Reading a nanobody interface on a bacterial A/B barrel protein

The surface this nanobody covers is mostly helical, with acidic side chains set among valines and a proline, and a short loop lying alongside. It belongs to a bacterial stress responsive A/B barrel domain protein. Every structure and outcome here comes from computer prediction, and none from a laboratory measurement.

The target sequence: MVNHIVLLKVRANVRPEVVEGLFGELEALRDKIPGITSFTGGPYSGPEGINKGFTHGFIMRFSDAGARDVYMDHPEHEVVKVRLREVLEAGPESLVAFDFEG

The starting nanobody: EVQLVESGGGLVQAGGSLRLSCAASGFTFHLYVMTWYRQAPGKEREWVAAISKRGSTAYADSVKGRFTISRDNSKNTVYLQMNSLKPEDTAVYYCNVQILTSRRRVEDYWGQGTQVTVSS

Predicted structure:
């Protein structure tokens, strides 16, 4: 199992339903890209406020590293990724990806 | 025009091996994930194996350890080596590529399929 964790800085002027729709598109990739085992994601809801400006996050899980690599190169993922980037703050600091096995 | 042509199917006894090939043309082959699917009579088409542009592979649970997907970018060809074949592997096998044609559009291309029949 590979856990692909992504944290996002969504611009403040983006309505919540837009991000909800994009997360729905990410979840729907389970039906389009082989090897995705689960998806969960949502807005930051922690009580401590130590989110470092990241407003949303998701976890996508894969059967193995090969499945994760196929996903990363997949056109259906690329379409969703482009749309996701349109709502992020500018620059490379608006997205963090962290992968680990387990 | 994108074209995918499968070959290598046939009749084989259980426990035997076959190697399928898919010759691709009409797109920049090395930039795309290539995928094998299969469809048995009366069943929906199901995913079998995929290979990323960098050669990473993924397999359906039903074929792990028995099938190997590979690619040769110099020949624009993807392969499926099928070992330890079972009657349950009997299906038409299809090569597939999904190509990004714009920021928001994915085009799905299929070959004609090649029949694999595994006798007991």
């Amino acid at each position: 199992m590979v856990n692909h964790i992504v944290l996002l800085k969504v611009r403040a002027n983006v309505r919540p339903e837009v991000v909800e729709g994009l997360f729905g598109e990410l979840e729907a990739l389970r039906d389009k890209i082989p090897g995705i085992t689960s998806f969960t994601g949502g807005p930051y809801s922690g009580p401590e406020g130590i989110n470092k400006g990241f407003t949303h996050g998701f976890i996508m899980r894969f059967s193995d590293a090969g499945a994760r690599d196929v996903y990363m190169d997949h056109p259906e993922h690329e379409v969703v990724k482009v749309r996701l980037r349109e709502v992020l703050e500018a620059g490379p600091e608006s997205l963090v990806a962290f992968d680990f096995e387990g | 025009e994108v074209q995918l042509v499968e070959s290598g199917g046939g009749l084989v006894q259980a426990g035997g091996s076959l190697r399928l090939s898919c010759a691709a043309s009409g797109f920049t082959f090395h930039l795309y994930v290539m995928t094998w699917y299969r469809q048995a009579p009366g069943k929906e088409r199901e995913w079998v194996a995929a290979i990323s542009k960098r050669g990473s592979t993924a397999y359906a649970d039903s074929v792990k350890g028995r099938f190997t997907i590979s690619r040769d970018n110099s020949k624009n060809t993807v392969y499926l080596q099928m070992n330890s074949l079972k009657p349950e592997d009997t299906a038409v096998y299809y090569c597939n590529v999904q190509i990004l044609t714009s920021r928001r559009r994915v085009e799905d291309y299929w070959g004609q399929g090649t029949q694999v029949t595994v006798s007991s």

Residues are numbered sequentially along each chain, not by an antibody convention. At the start, the binder's CDR1 and CDR2 loops gather around target V70, D73 and P75, CDR3 runs from target H74 to E86, and framework W47 rests against target P34. Each trial makes one or more swaps in the parent, the best design so far, and is compared with it.

What happens with S52D+R54L+R104I? The combination is predicted to be severely damaging, and no reliable complex emerges. In the parent, CDR2 residue S52 lies against target V70 and D73, while R54 and CDR3 residue R104 form salt bridges with target D73 and E86. Removing both arginines and placing an acid beside D73 plausibly suits this acidic face poorly, though the swaps cannot be judged separately.

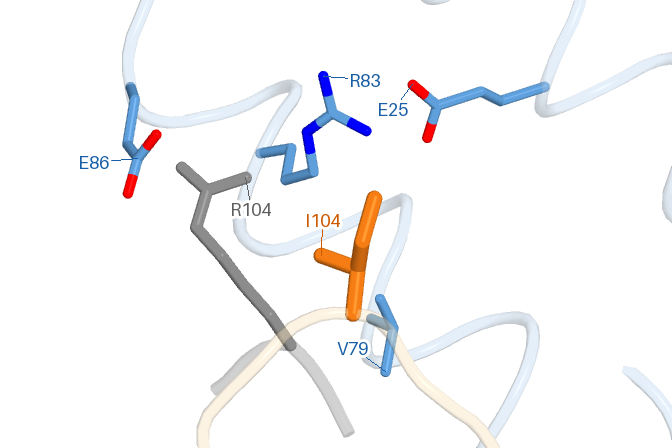
R104I, with the variant overlaid on the parent's pose near target V79, R83 and E86; old side chains are gray, new ones orange and target residues blue. Dashes in these pictures mark polar contacts in a single prediction; the text follows the consensus of the predictions, so the two can differ.

How does K53N+R104L+V106N fare? It is predicted to be strongly deleterious, again without a dependable binding arrangement. The parent's K53, in CDR2, touches target D73 and hydrogen-bonds to it through the backbone, and V106, in CDR3, covers target P75 and E76. Losing positive charge or making that nonpolar contact polar could each contribute.

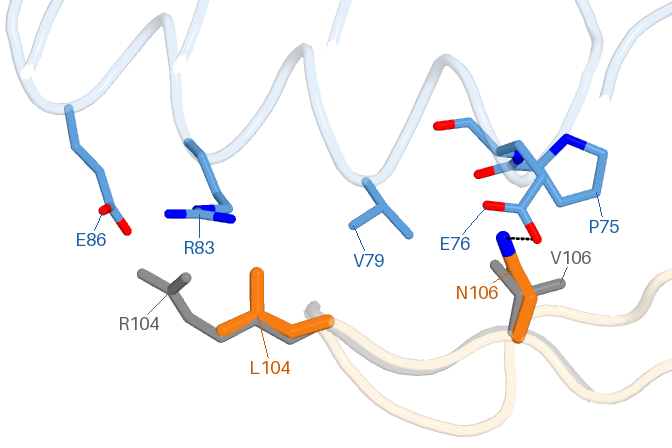
V106N and R104L with target P75, E76, V79, R83 and E86.

Does the conservative CDR3 swap D108E matter? It is predicted to be beneficial, and the variant becomes the parent. Glutamate keeps the charge on a slightly longer side chain. Neither residue makes a lasting contact with the target, so the contacts do not explain the gain.

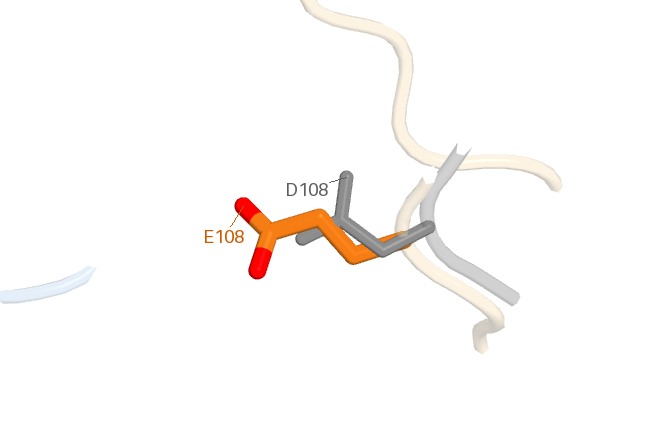
D108E, with no target residue close enough to show.

What about S52R+Q98D+L100W? The prediction is heavily damaging, and the complex can no longer be placed with confidence. In the parent's CDR3, Q98 hydrogen-bonds to target H74 and L100 lies against target P75 and E78. Arginine and tryptophan may be too bulky for their sites, and aspartate adds negative charge near an acidic surface, but no swap is tested alone.

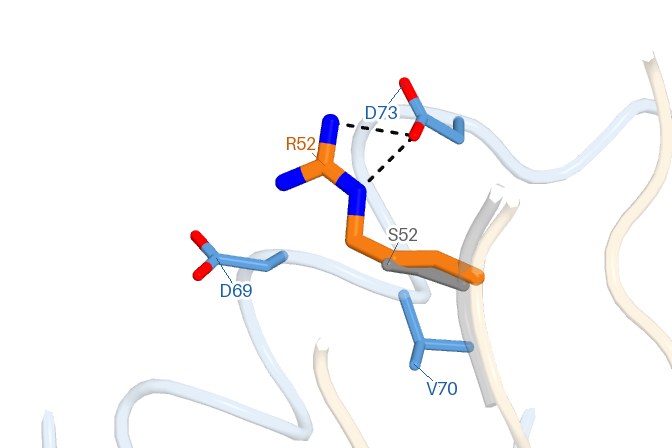
S52R with target D69, V70 and D73.

Where does F29Y+E108D lead? The pair is predicted to be deleterious. Neither position 29, in CDR1, nor position 108 holds a steady target contact before or after. Undoing the earlier gain at 108 may account for the loss, which leaves the tyrosine's effect unknown.

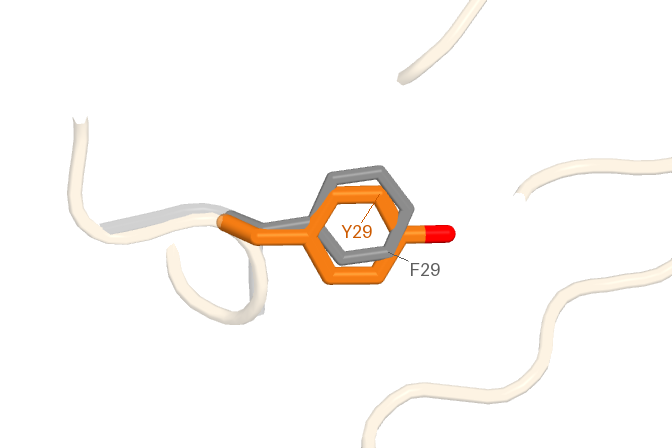
F29Y, with no target residue within drawing range.

What follows from V33A+R104I? This is predicted to be damaging. V33, in CDR1, nestles against target V70, D73 and H74, whereas alanine keeps no steady contact, and binder S52 also slips off D73. I104 only grazes target V79 and V82, giving up the E86 salt bridge along with an awkward closeness to positively charged target R83. The lost packing at 33 is a plausible cause, though not an isolated one.

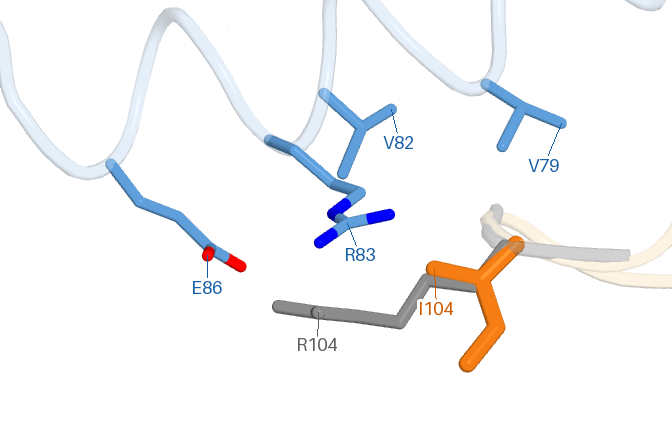
R104I with target V79, V82, R83 and E86.

How does the interface take K53L+R104W? The predicted effect is deleterious. L53 touches target D73 as lysine did, and W104 leans on target R83 and E86 without a salt bridge. Both positions stay in contact, so the cost may lie in removing two positive charges from an acidic neighborhood.

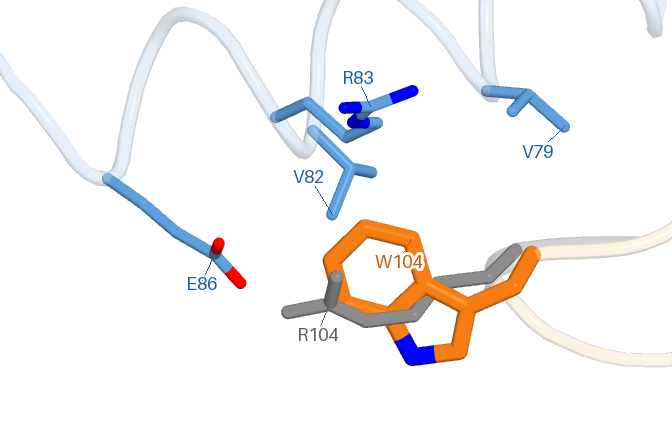
R104W with target V79, V82, R83 and E86.

What does F29D+R103A do? It is predicted to be advantageous, and both swaps carry forward. Position 29 remains out of steady contact, and shortening CDR3 residue 103 gives up its contact with target V82. Elsewhere, binder L31 gains target P75 and E78 and V33 gains P75, while Y32 loosens from P75, V33 from D73 and A50 from target V70. The benefit may come from this reseating, with neither swap clearly responsible.

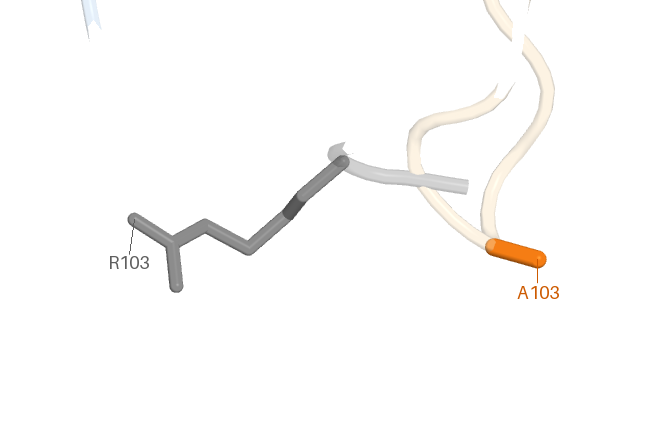
R103A, with the old binder overlaid on the new pose and no target residue close enough to show.

What if CDR1 receives T28K+L31N+Y32W? The set is predicted to be beneficial and gives a new parent. L31 lay against target D73, P75 and E78, whereas the amide of N31 hydrogen-bonds to the D73 backbone. K28 has no steady contact, and W32 just brushes P75. Binder R104 also trades a salt bridge with target E78 for one with E86, close to R83. The new hydrogen bond is an appealing explanation, but the three swaps share the credit.

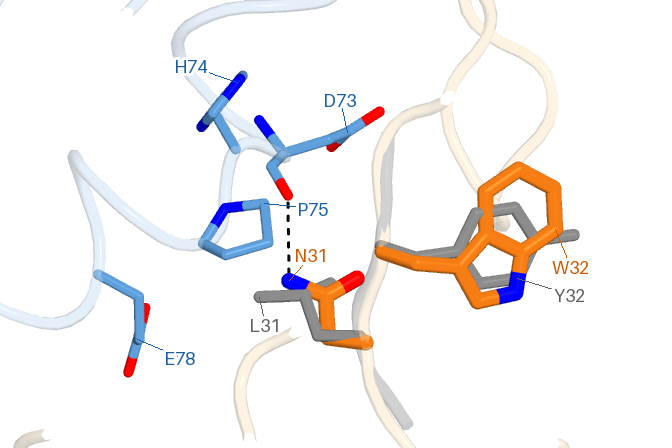
L31N and Y32W with target D73, H74, P75 and E78.

How does N31S+S56G+A103Q compare? It is predicted to be damaging. S31 loses the bond to the target D73 backbone. In CDR2, S56 had touched target D69 and V70 and hydrogen-bonded to D73, while glycine only skims the surface. Q103 finds no steady partner. Binder Q98 also loses a bond to the target K32 backbone, and new backbone bonds from binder R54 and T57 apparently do not compensate.

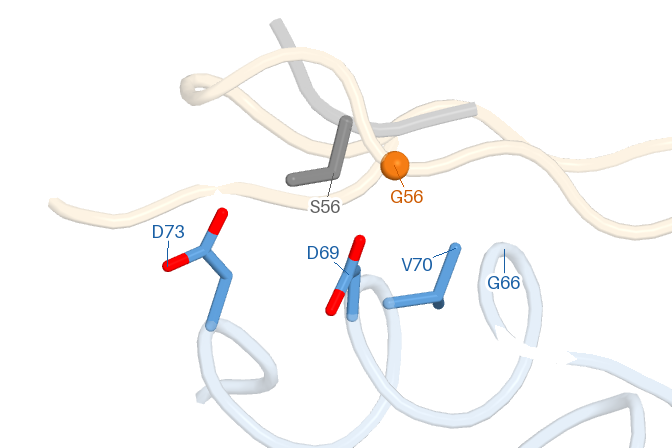
S56G with target G66, D69, V70 and D73.

What comes of W32E+V33A+R54L? The model rates it deleterious. E32 makes no steady contact, and A33 keeps target P75 but loses V70 and H74. L54 stays against target D73 and gains a backbone hydrogen bond to it, yet binder N31 and S56 both lose theirs. Thinner packing at 33 and a more negative binder surface may both unsettle this region.

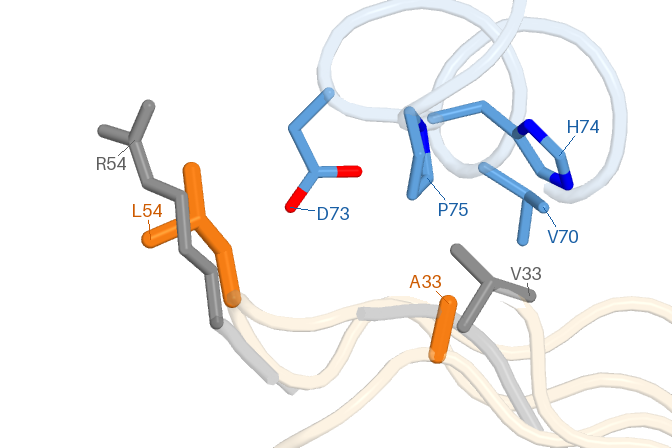
V33A and R54L with target V70, D73, H74 and P75.

And N31E+W32I+T35V, all in CDR1? This set is predicted to be severely deleterious. E31 merely grazes target P75, I32 has no steady contact, and V35 brushes target P34 as threonine did. The hydrogen bonds from binder positions 31 and 56 to target D73 vanish, as do the contacts of binder V33 and A58 with target V70. An acid replacing a hydrogen-bond donor beside D73 is a reasonable suspect.

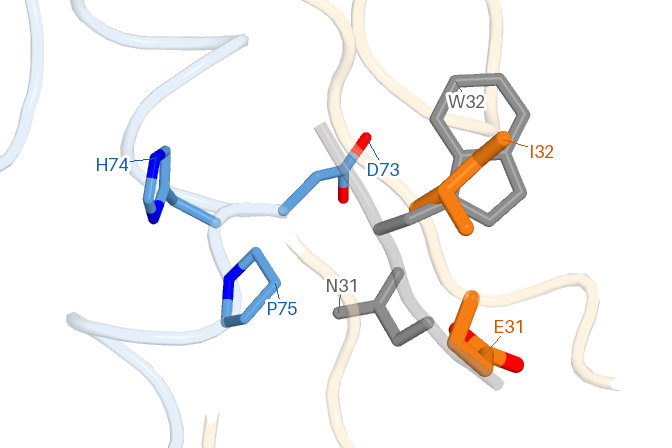
N31E and W32I with target D73, H74 and P75.

What is the effect of V33M+L100K? It is predicted to be damaging. M33 keeps the valine's contacts and adds target D73, and K100 keeps target P75 and E78 and adds V79, while binder W47 loses target G35. Touching more residues need not mean fitting better: methionine may crowd the site, and lysine forms no salt bridge with E78 to offset the lost leucine.

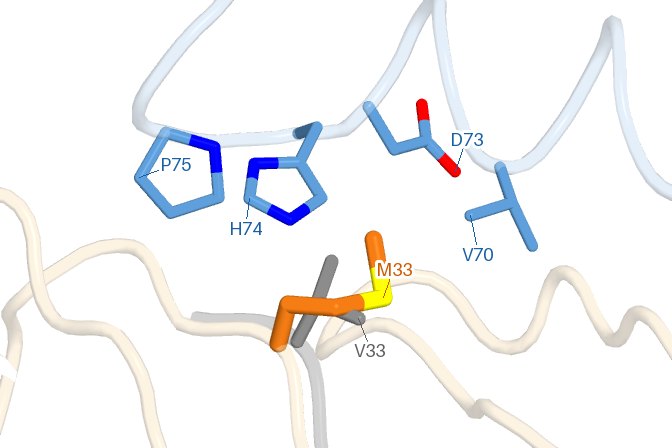
V33M with target V70, D73, H74 and P75.

How does V33Y+L100K turn out? The predicted damage is large. Y33 meets target V70, H74 and P75, as valine did, but binder N31 and S52 lose their hold on target D73, despite a new salt bridge between binder K53 and target E78. Since L100K is shared with the previous trial, the deeper loss points to tyrosine, whose rigid ring probably displaces its neighbors.

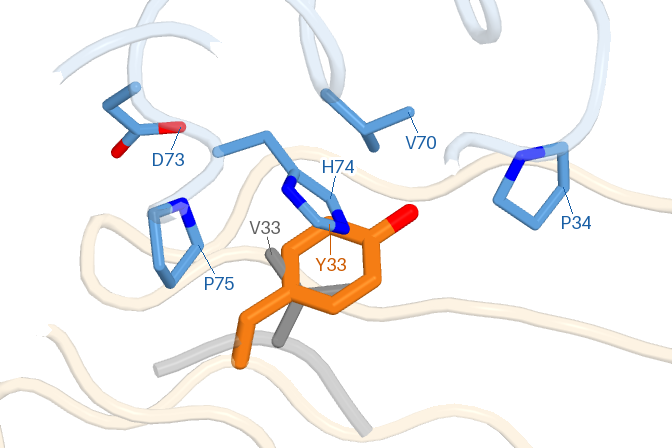
V33Y with target P34, V70, D73, H74 and P75.

Does T57S in CDR2 change anything? It is predicted to be neutral, so the parent stays. Threonine and serine both make only glancing contact with target G66 and V70, suggesting that the methyl group contributes little.

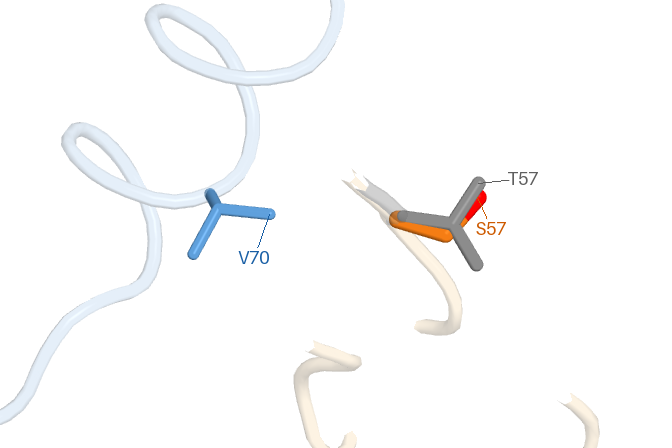
T57S beside target V70.

What does R104Y do on its own? It is predicted to be tolerated, with no real gain, and is not kept. Arginine paired with target E86 but sat near the like charge of R83. Tyrosine rests against target V82, R83 and E86 and hydrogen-bonds to E86. A positive charge therefore seems dispensable here, although the earlier nonpolar replacements, always made with other swaps, remain hard to judge.

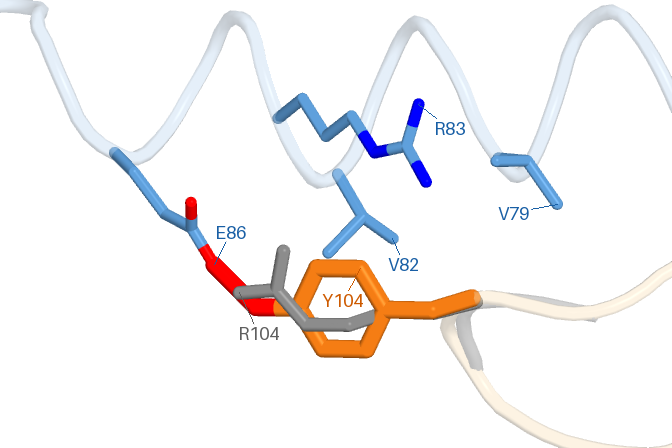
R104Y with target V79, V82, R83 and E86.

What happens with S52L+S56N+V106L? It is predicted to be strongly damaging. Both serines hydrogen-bonded to target D73. L52 touches V70 and D73 but has no hydroxyl, and N56 barely reaches target D69 and V70. L106 adds target V79 to its contacts, while binder R104 loses its E86 salt bridge and binder D61 comes near the like-charged target D64. Leaving D73 without its serine partners probably accounts for part of the loss.

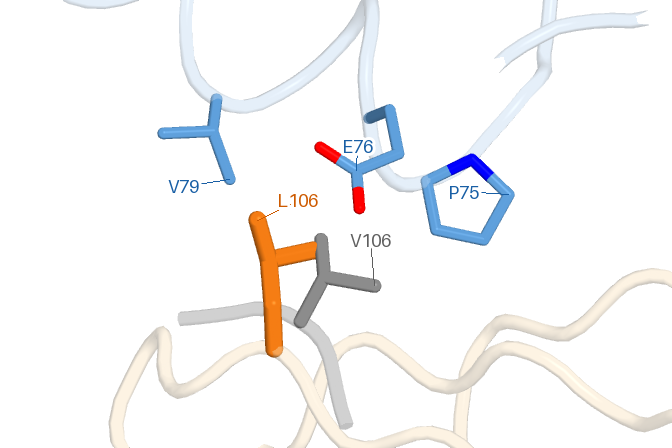
V106L with target P75, E76 and V79.

How does Q98T+A103I fare in CDR3? The pair is predicted to be neutral, and the parent is retained. T98 gives up hydrogen bonds to target H74 and the K32 backbone but sits against H74 and P75. I103 skims target V79 and V82 as alanine did, and binder V106 gains V79. The added packing may balance the lost bonds.

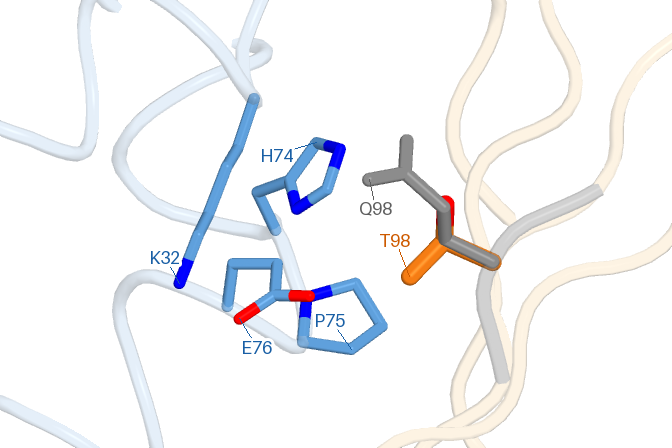
Q98T with target K32, H74, P75 and E76.

The best design overall comes from the ninth trial and carries T28K+F29D+L31N+Y32W+R103A+D108E. It is predicted to be far better than the start, with a confidently modelled interface.

Its sequence: EVQLVESGGGLVQAGGSLRLSCAASGFKDHNWVMTWYRQAPGKEREWVAAISKRGSTAYADSVKGRFTISRDNSKNTVYLQMNSLKPEDTAVYYCNVQILTSARRVEEYWGQGTQVTVSS

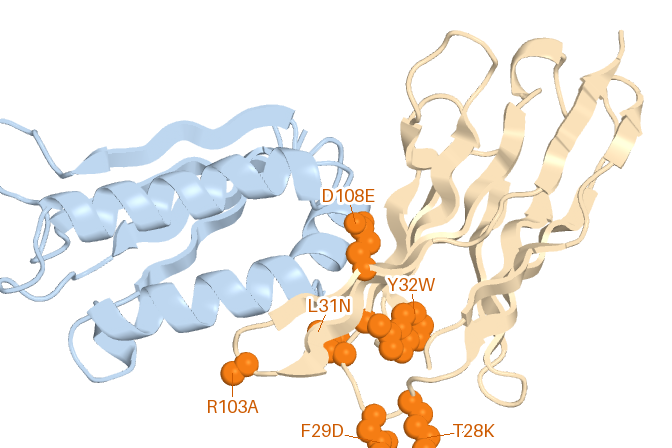
The final complex, with the target pale blue, the binder pale orange and the side chains that differ from the start as orange spheres.

The predictions favor a binder that surrounds target D73 with small hydrogen-bond donors: serines at 52 and 56 and asparagine at 31, with R54 alongside. Next to them, target V70, H74 and P75 appear to suit a compact nonpolar residue at binder position 33, where designs with alanine, methionine or tyrosine all fall behind valine. Binder L100 and V106 complete the cover around target P75, W47 meets the target's P34 and G35 loop, A58 lies against target A67 and V70, and framework K64 pairs with target D64.

There is more predicted freedom at the margins. Position 104 can engage target E86 with arginine or tyrosine, 57 accepts serine, and 98 and 103 accept threonine and isoleucine together. The predictions disfavor designs that put acids or bulky side chains in place of the donors around D73, resize residue 33, or strip several positive charges facing this acidic surface, though most of that evidence comes from combined swaps.